A helical minibinder for an ArsR family transcriptional regulator

The target, an ArsR family transcriptional regulator: MIVFAEAADEPPIDALSELPPSAKLVYKVLEYDAPLTQSQLRDRTRLTKRTTRHALSILADANVVAEEVYPPDARMRQYRPVGGGIDDDPQVG

The starting binder, 67 residues long: SESERLRRIRRRLERLSRKVRRETGEEKDEYEAIIAAAERLAERRAGDPRAMDIIEDIADSLAEEIA

Backbone model:
């Protein structure tokens, strides 16, 4: 289920700056290449399975990525940045 | 220029890589993977100032963890 990102009452300030470097890296790869599965993230970052899973958990807890069903195989999950773009201006560039 | 910024970022990542080579233990491989991925991202997105900002932020976080 793709839910319209919770339009933050206020965007979280420094949400990414407080995260470990692995989580920042995973987020930015998703920002450019989402949606991606954990396996695809590992291929692009070369991070371990454990580190990738942990990074995604941190990002989900911070409400900056969303988990979705992976359509080719519903047993798998894919990830994308929450909000895709900010309501005020989708940050297209 | 974007070429100059890319060179500065690559030099910073190289300096971090040298620091990581002195590390021992399991975290070394993870730091090396993050640095290599940041370098690839910098090359792919060299014309995107936002990507360069992000890569510098990653480098800041690595420097703090390694220090």
């Amino acid at each position: 289920m793709i839910v319209f990102a919770e339009a933050a009452d206020e965007p979280p300030i420094d949400a990414l700056s407080e995260l470990p470097p692995s989580a920042k890296l995973v987020y930015k790869v998703l920002e450019y290449d989402a949606p991606l599965t954990q396996s695809q993230l590992r291929d692009r970052t070369r991070l371990t399975k454990r580190t990738t899973r942990h990074a995604l958990s941190i990002l989900a807890d911070a409400n900056v990525v969303a988990e979705e069903v992976y359509p080719p195989d519903a047993r798998m999950r894919q990830y994308r940045p929450v909000g895709g773009g900010i309501d005020d201006d989708p940050q297209v560039g | 220029s974007e070429s100059e910024r890319l060179r500065r970022i690559r030099r910073r990542l190289e300096r971090l890589s040298r620091k990581v080579r002195r590390e021992t233990g399991e975290e070394k491989d993870e730091y090396e993977a993050i640095i290599a991925a940041a370098e690839r991202l910098a090359e792919r997105r060299a014309g995107d100032p936002r990507a360069m900002d992000i890569i510098e932020d990653i480098a800041d976080s690595l420097a703090e963890e390694i220090a």

The site centres on a target helix that presents P21, S22, K24, L25, K28, E31 and Y32, with D33 just beyond and a second stretch from R44 to T51 alongside. The binder lays its second and third helices across this surface. Nothing here is measured: structures and outcomes alike are computed. Each trial makes its swaps in the reference, the best design so far, and is judged against it.

Trial 1. I54D: predicted binding improves greatly over the starting design. On binder helix 3, the isoleucine simply rests against target K28. Aspartate keeps that contact while adding a salt bridge to K28 and a hydrogen bond to target Y32. These seem to outweigh the like charge of nearby target E31 and the loss of contacts elsewhere, including binder D48's hydrogen bond to Y32. This becomes the reference.

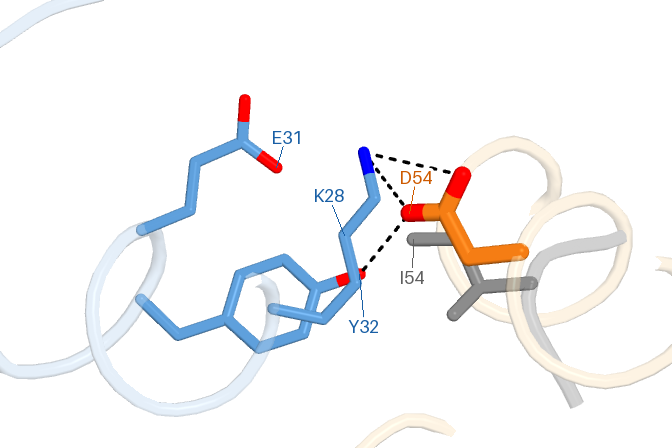
I54D beside target K28, E31 and Y32, with the old side chain gray, the new one orange and target residues blue. The close-ups each come from a single predicted structure, whose polar contacts are dashed; the text follows the consensus of the predictions, so the two can differ.

Trial 2. With E30D, the binder is predicted to hold the target less firmly. On helix 2, glutamate hydrogen-bonds to target T51; the shorter aspartate does so too, while also meeting target L47 and bonding to the backbone and side chain of T48. The richer contacts don't explain the loss, and the swap is set aside.

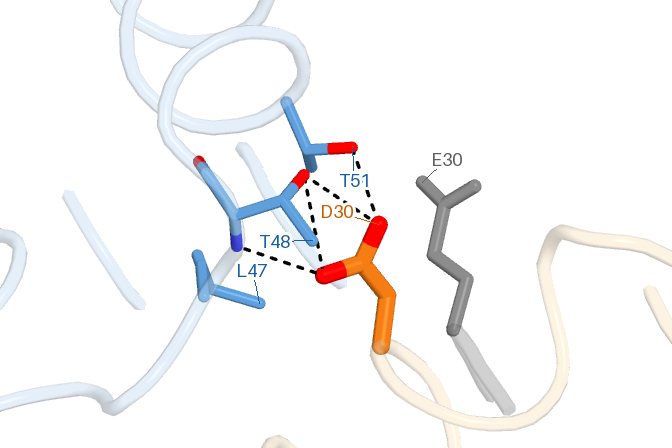
E30D with target L47, T48 and T51.

Trial 3. If the binder takes A37Y, the complex is expected to form far less readily. The helix 2 alanine fits against target L25 and T45. Tyrosine keeps L25 but trades T45 for target V29 and R44. A rigid ring is probably hard to accommodate where the two proteins sit so close, and alanine stays.

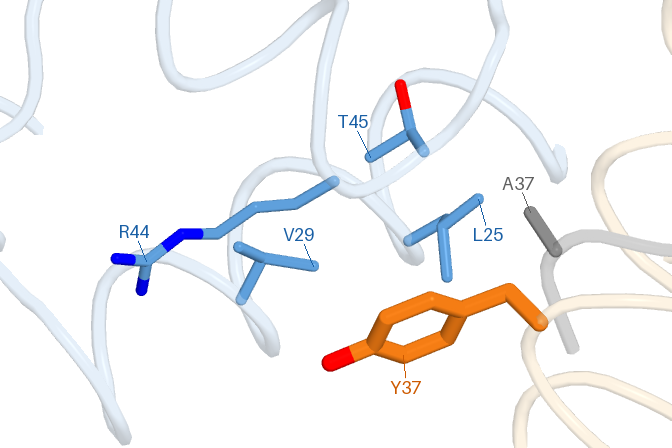
A37Y among target L25, V29, R44 and T45.

Trial 4. Next come A38G and D54N, and the computed verdict is a large loss. Asparagine still hydrogen-bonds to target K28, but gives up the salt bridge and the bond to target Y32. Glycine removes a glancing contact with target L25 and may loosen helix 2. Either could be responsible, and neither is kept.

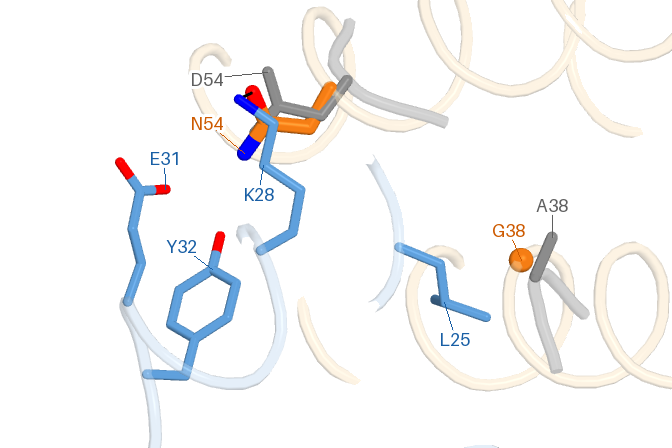
D54N and A38G with target L25, K28, E31 and Y32.

Trial 5. For the R45Q variant, modelled binding is weaker than the reference's. Both side chains lie against target Y32 from the end of helix 2, but only arginine forms a salt bridge with target D33. The missing charge pair is the likely cost, and arginine remains.

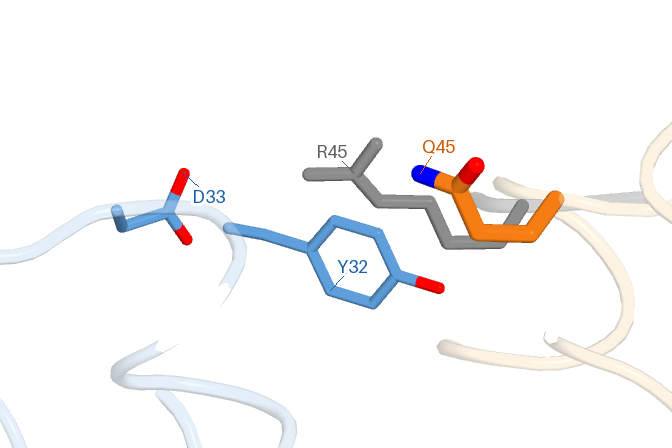
R45Q next to target Y32 and D33.

Trial 6. I34S with D48P: predicted binding deteriorates sharply. The helix 2 isoleucine covers target P21 and S22, whereas serine only grazes target L25 and L47. Proline, in the binder's loop, reaches target Y32, but binder R45 and D54 lose their contacts with that ring. Lost hydrophobic burial and an altered loop are both plausible causes, and both swaps are dropped.

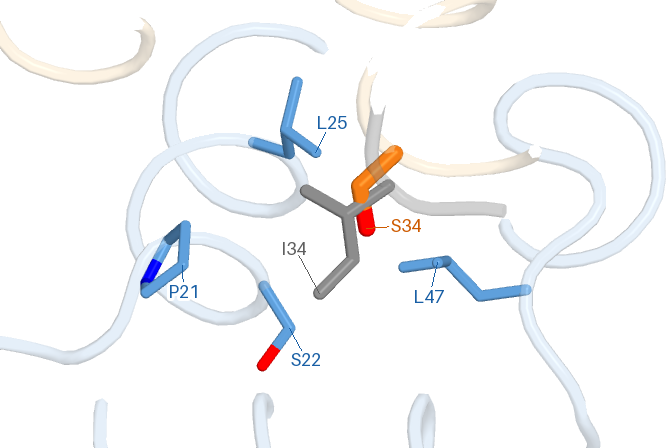
I34S with target P21, S22, L25 and L47.

Trial 7. With L41I and E65F, the binder's computed hold is less firm. Isoleucine on helix 2 still meets target Y32, and phenylalanine on helix 3 extends the contact with target P21 to P20. Meanwhile, binder S61 loses its hydrogen bond to target K24. The cost can't be assigned to either swap, and the reference stands.

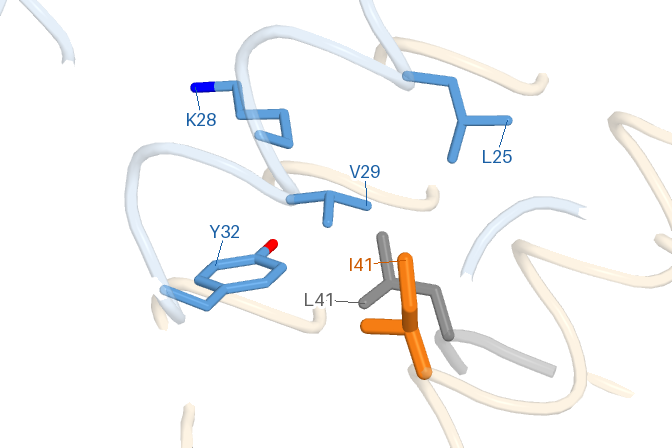
L41I near target L25, K28, V29 and Y32.

Trial 8. If R45Y and E65D are made together, the complex is predicted to form less readily. Tyrosine stays against target Y32 without the bridge to D33, and aspartate stays on target P21. Binder L41 also shifts from Y32 to target V29. The lost bridge echoes trial 5, though E65D may contribute. Neither swap is carried forward.

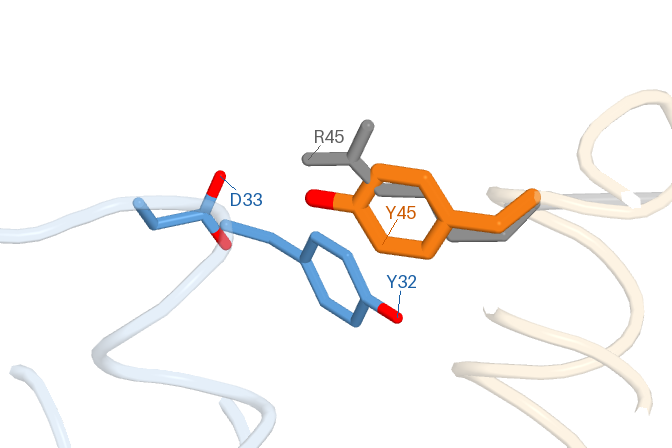
R45Y beside target Y32 and D33.

Trial 9. For R50T, the predicted verdict is a loss. Neither the reference's arginine nor the threonine makes a lasting target contact from this spot early in helix 3, and the only other change is that binder I34 gains target L25. The contacts offer no explanation. Arginine is retained.

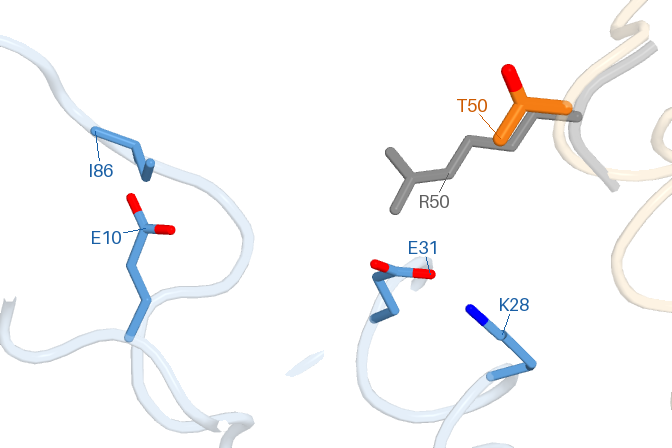
R50T with target E10, K28, E31 and I86.

Trial 10. The L41Y variant is modelled as binding more weakly than the reference. Leucine sits against target Y32, while tyrosine leans on target K28 instead, and binder D54 loses its hydrogen bond to Y32. The larger ring seems to unsettle this corner of the interface, so leucine stays.

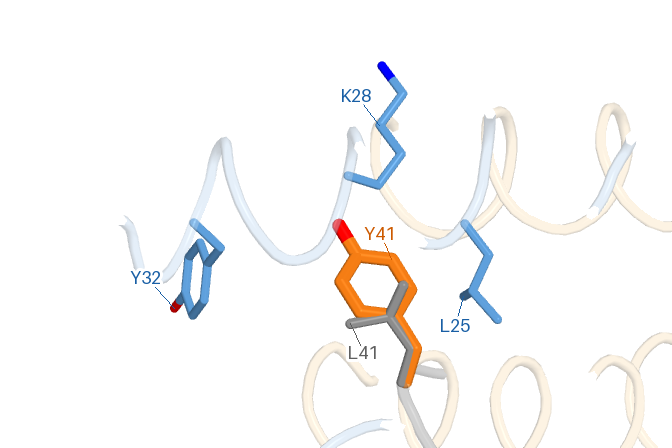
L41Y among target L25, K28 and Y32.

Trial 11. A37K with D57S: predicted binding holds about steady. Lysine keeps target L25, leaves T45 and hydrogen-bonds to the backbone of target R44. On helix 3, serine replaces the salt bridge to target K24 with hydrogen bonds. Elsewhere, binder E30 gains target L47 and T48, while binder D54 loses its bond to target Y32. Gains and losses may cancel, and the reference is unchanged.

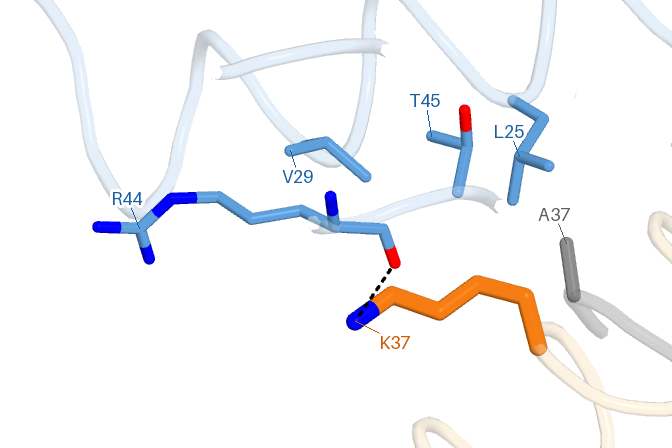
A37K with target L25, V29, R44 and T45.

Trial 12. With R50Y and D57Q, the binder is expected to hold the target far less firmly. Tyrosine only brushes target Y32, where arginine has no lasting contact. Glutamine loses the salt bridge to target K24 and, unlike serine in trial 11, supplies no hydrogen bond in its place. That may matter, but replacing R50 alone is also costly in trial 9. Both swaps are discarded.

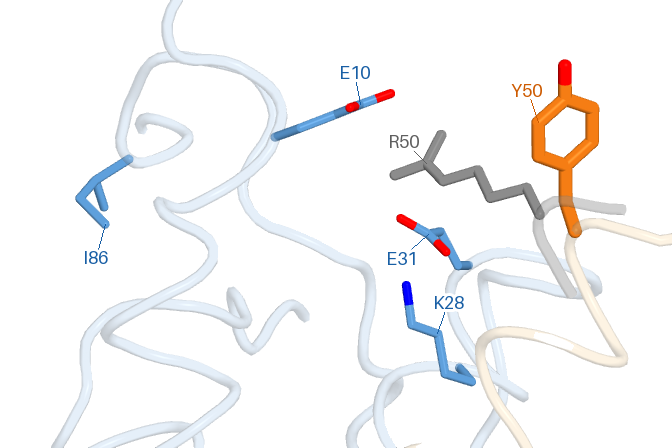
R50Y with target E10, K28, E31 and I86.

Trial 13. If the binder takes L41D, the complex is predicted to form much less readily. Aspartate gains a salt bridge to target K28 but abandons target Y32. Since K28 already pairs with binder D54, a second carboxylate is probably poor compensation for lost hydrophobic contact. The reference keeps leucine.

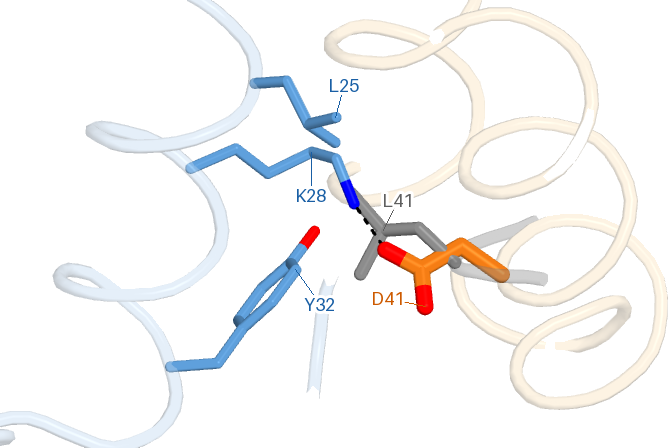
L41D near target L25, K28 and Y32.

Trial 14. R44H and R45V go in together, and the computed verdict is a loss. Both binder arginines give up salt bridges to target D33; histidine skims target Y32 and valine stays against it. Binder L41 and D54 lose their contacts with Y32 as well. Relieving the repulsion between binder R44 and target R44 apparently doesn't make up for this, and the pair is dropped.

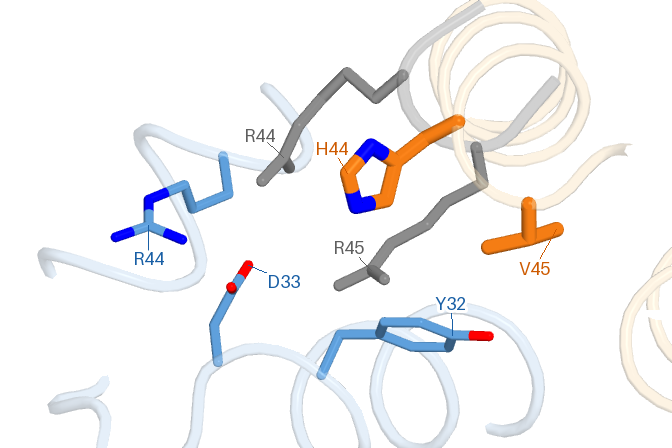
R45V and R44H with target Y32, D33 and R44.

Trial 15. For the E65T variant, predicted binding is weaker than the reference's. Near the end of helix 3, glutamate lies against target P21, which threonine hardly reaches. Its short, branched side chain may suit both the contact and the helix less well. Glutamate stays.

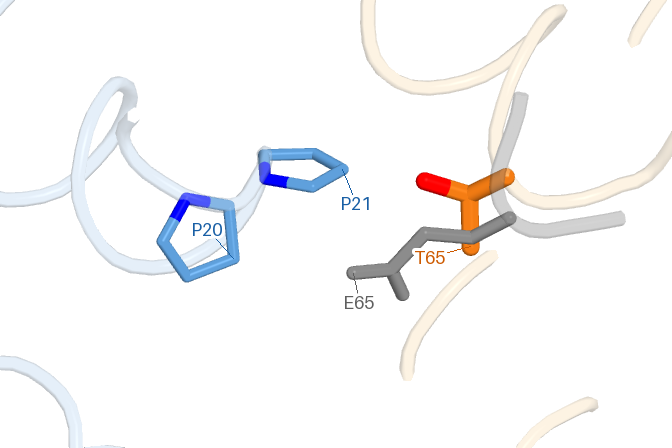
E65T beside target P20 and P21.

Trial 16. E30D with A37K: predicted binding improves over the reference. Aspartate again adds target L47 and T48 to its hold on T51, and lysine again trades target T45 for the backbone of R44. Binder A33 gains target R46, and binder I34 gains target L25 and L47. Two close approaches between binder and target arginines disappear, as does binder D54's bond to target Y32. Since E30D alone loses ground, lysine seems to help helix 2 settle when aspartate is present. Both swaps enter the new reference.

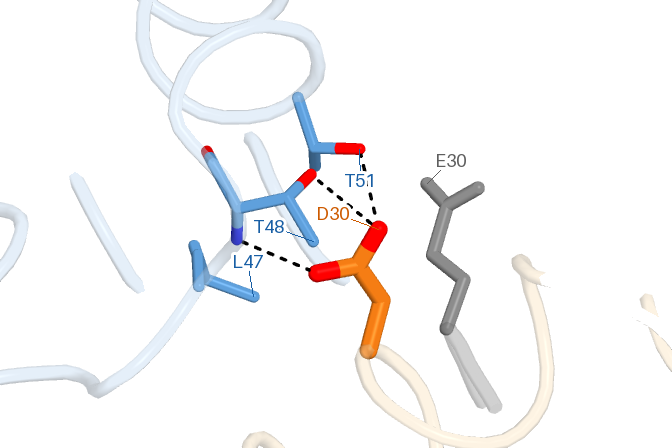
E30D with target L47, T48 and T51.

Trial 17. With S61A, the binder is predicted to hold the target about as firmly. On helix 3, alanine keeps serine's contacts with target P21 and K24 but cannot hydrogen-bond to the lysine, which suggests that this bond adds little. The reference retains serine.

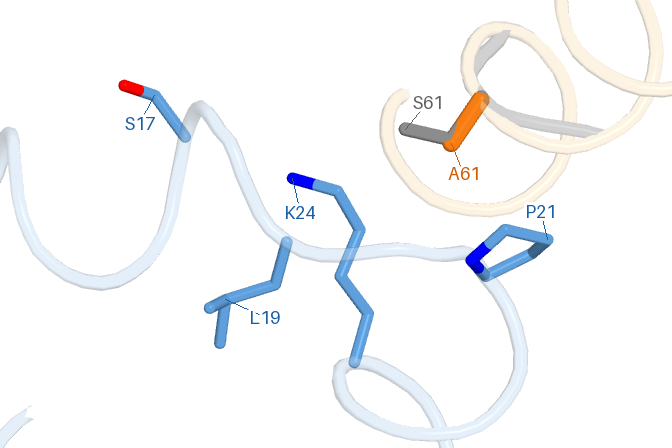
S61A with target S17, L19, P21 and K24.

The best design carries E30D, A37K and I54D, and is predicted to bind far better than the start, with a confidently modelled interface: SESERLRRIRRRLERLSRKVRRETGEEKDDYEAIIAKAERLAERRAGDPRAMDDIEDIADSLAEEIA

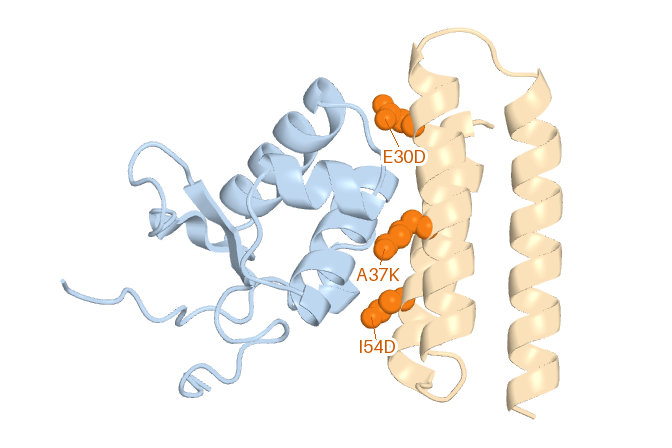
The final complex, with the target pale blue, the binder pale orange and side chains that differ from the start as orange spheres.

The predictions favor a binder that covers the target's exposed P21, L25 and Y32 and answers the lysines between them. The clearest preference is for aspartate at binder position 54, opposite target K28. Binder D57 pairs with target K24, although a hydrogen-bonding serine is tolerated there alongside A37K. The hydrophobic cover comes from binder I34, L41, I58 and L62, the last two untested. Binder position 61 accepts serine or alanine, and 65 does best with glutamate against target P21.

Along helix 2, the predictions favor D30 and K37 as a pair, bonding to target T48 and T51 and to the backbone of target R44. They also favor keeping arginine at binder positions 45 and 50, even though R45's bridge to target D33 is absent from the final model and R50 has no lasting contact there.

The swaps to avoid are tyrosine at binder position 37, tyrosine or aspartate at 41, threonine at 65, and D30 without K37. Serine at 34, glycine at 38, asparagine at 54 and glutamine at 57 are also suspect, though each appears only with a second swap. A new salt bridge or extra contact is no guarantee of better predicted binding, particularly when it displaces the leucine on target Y32.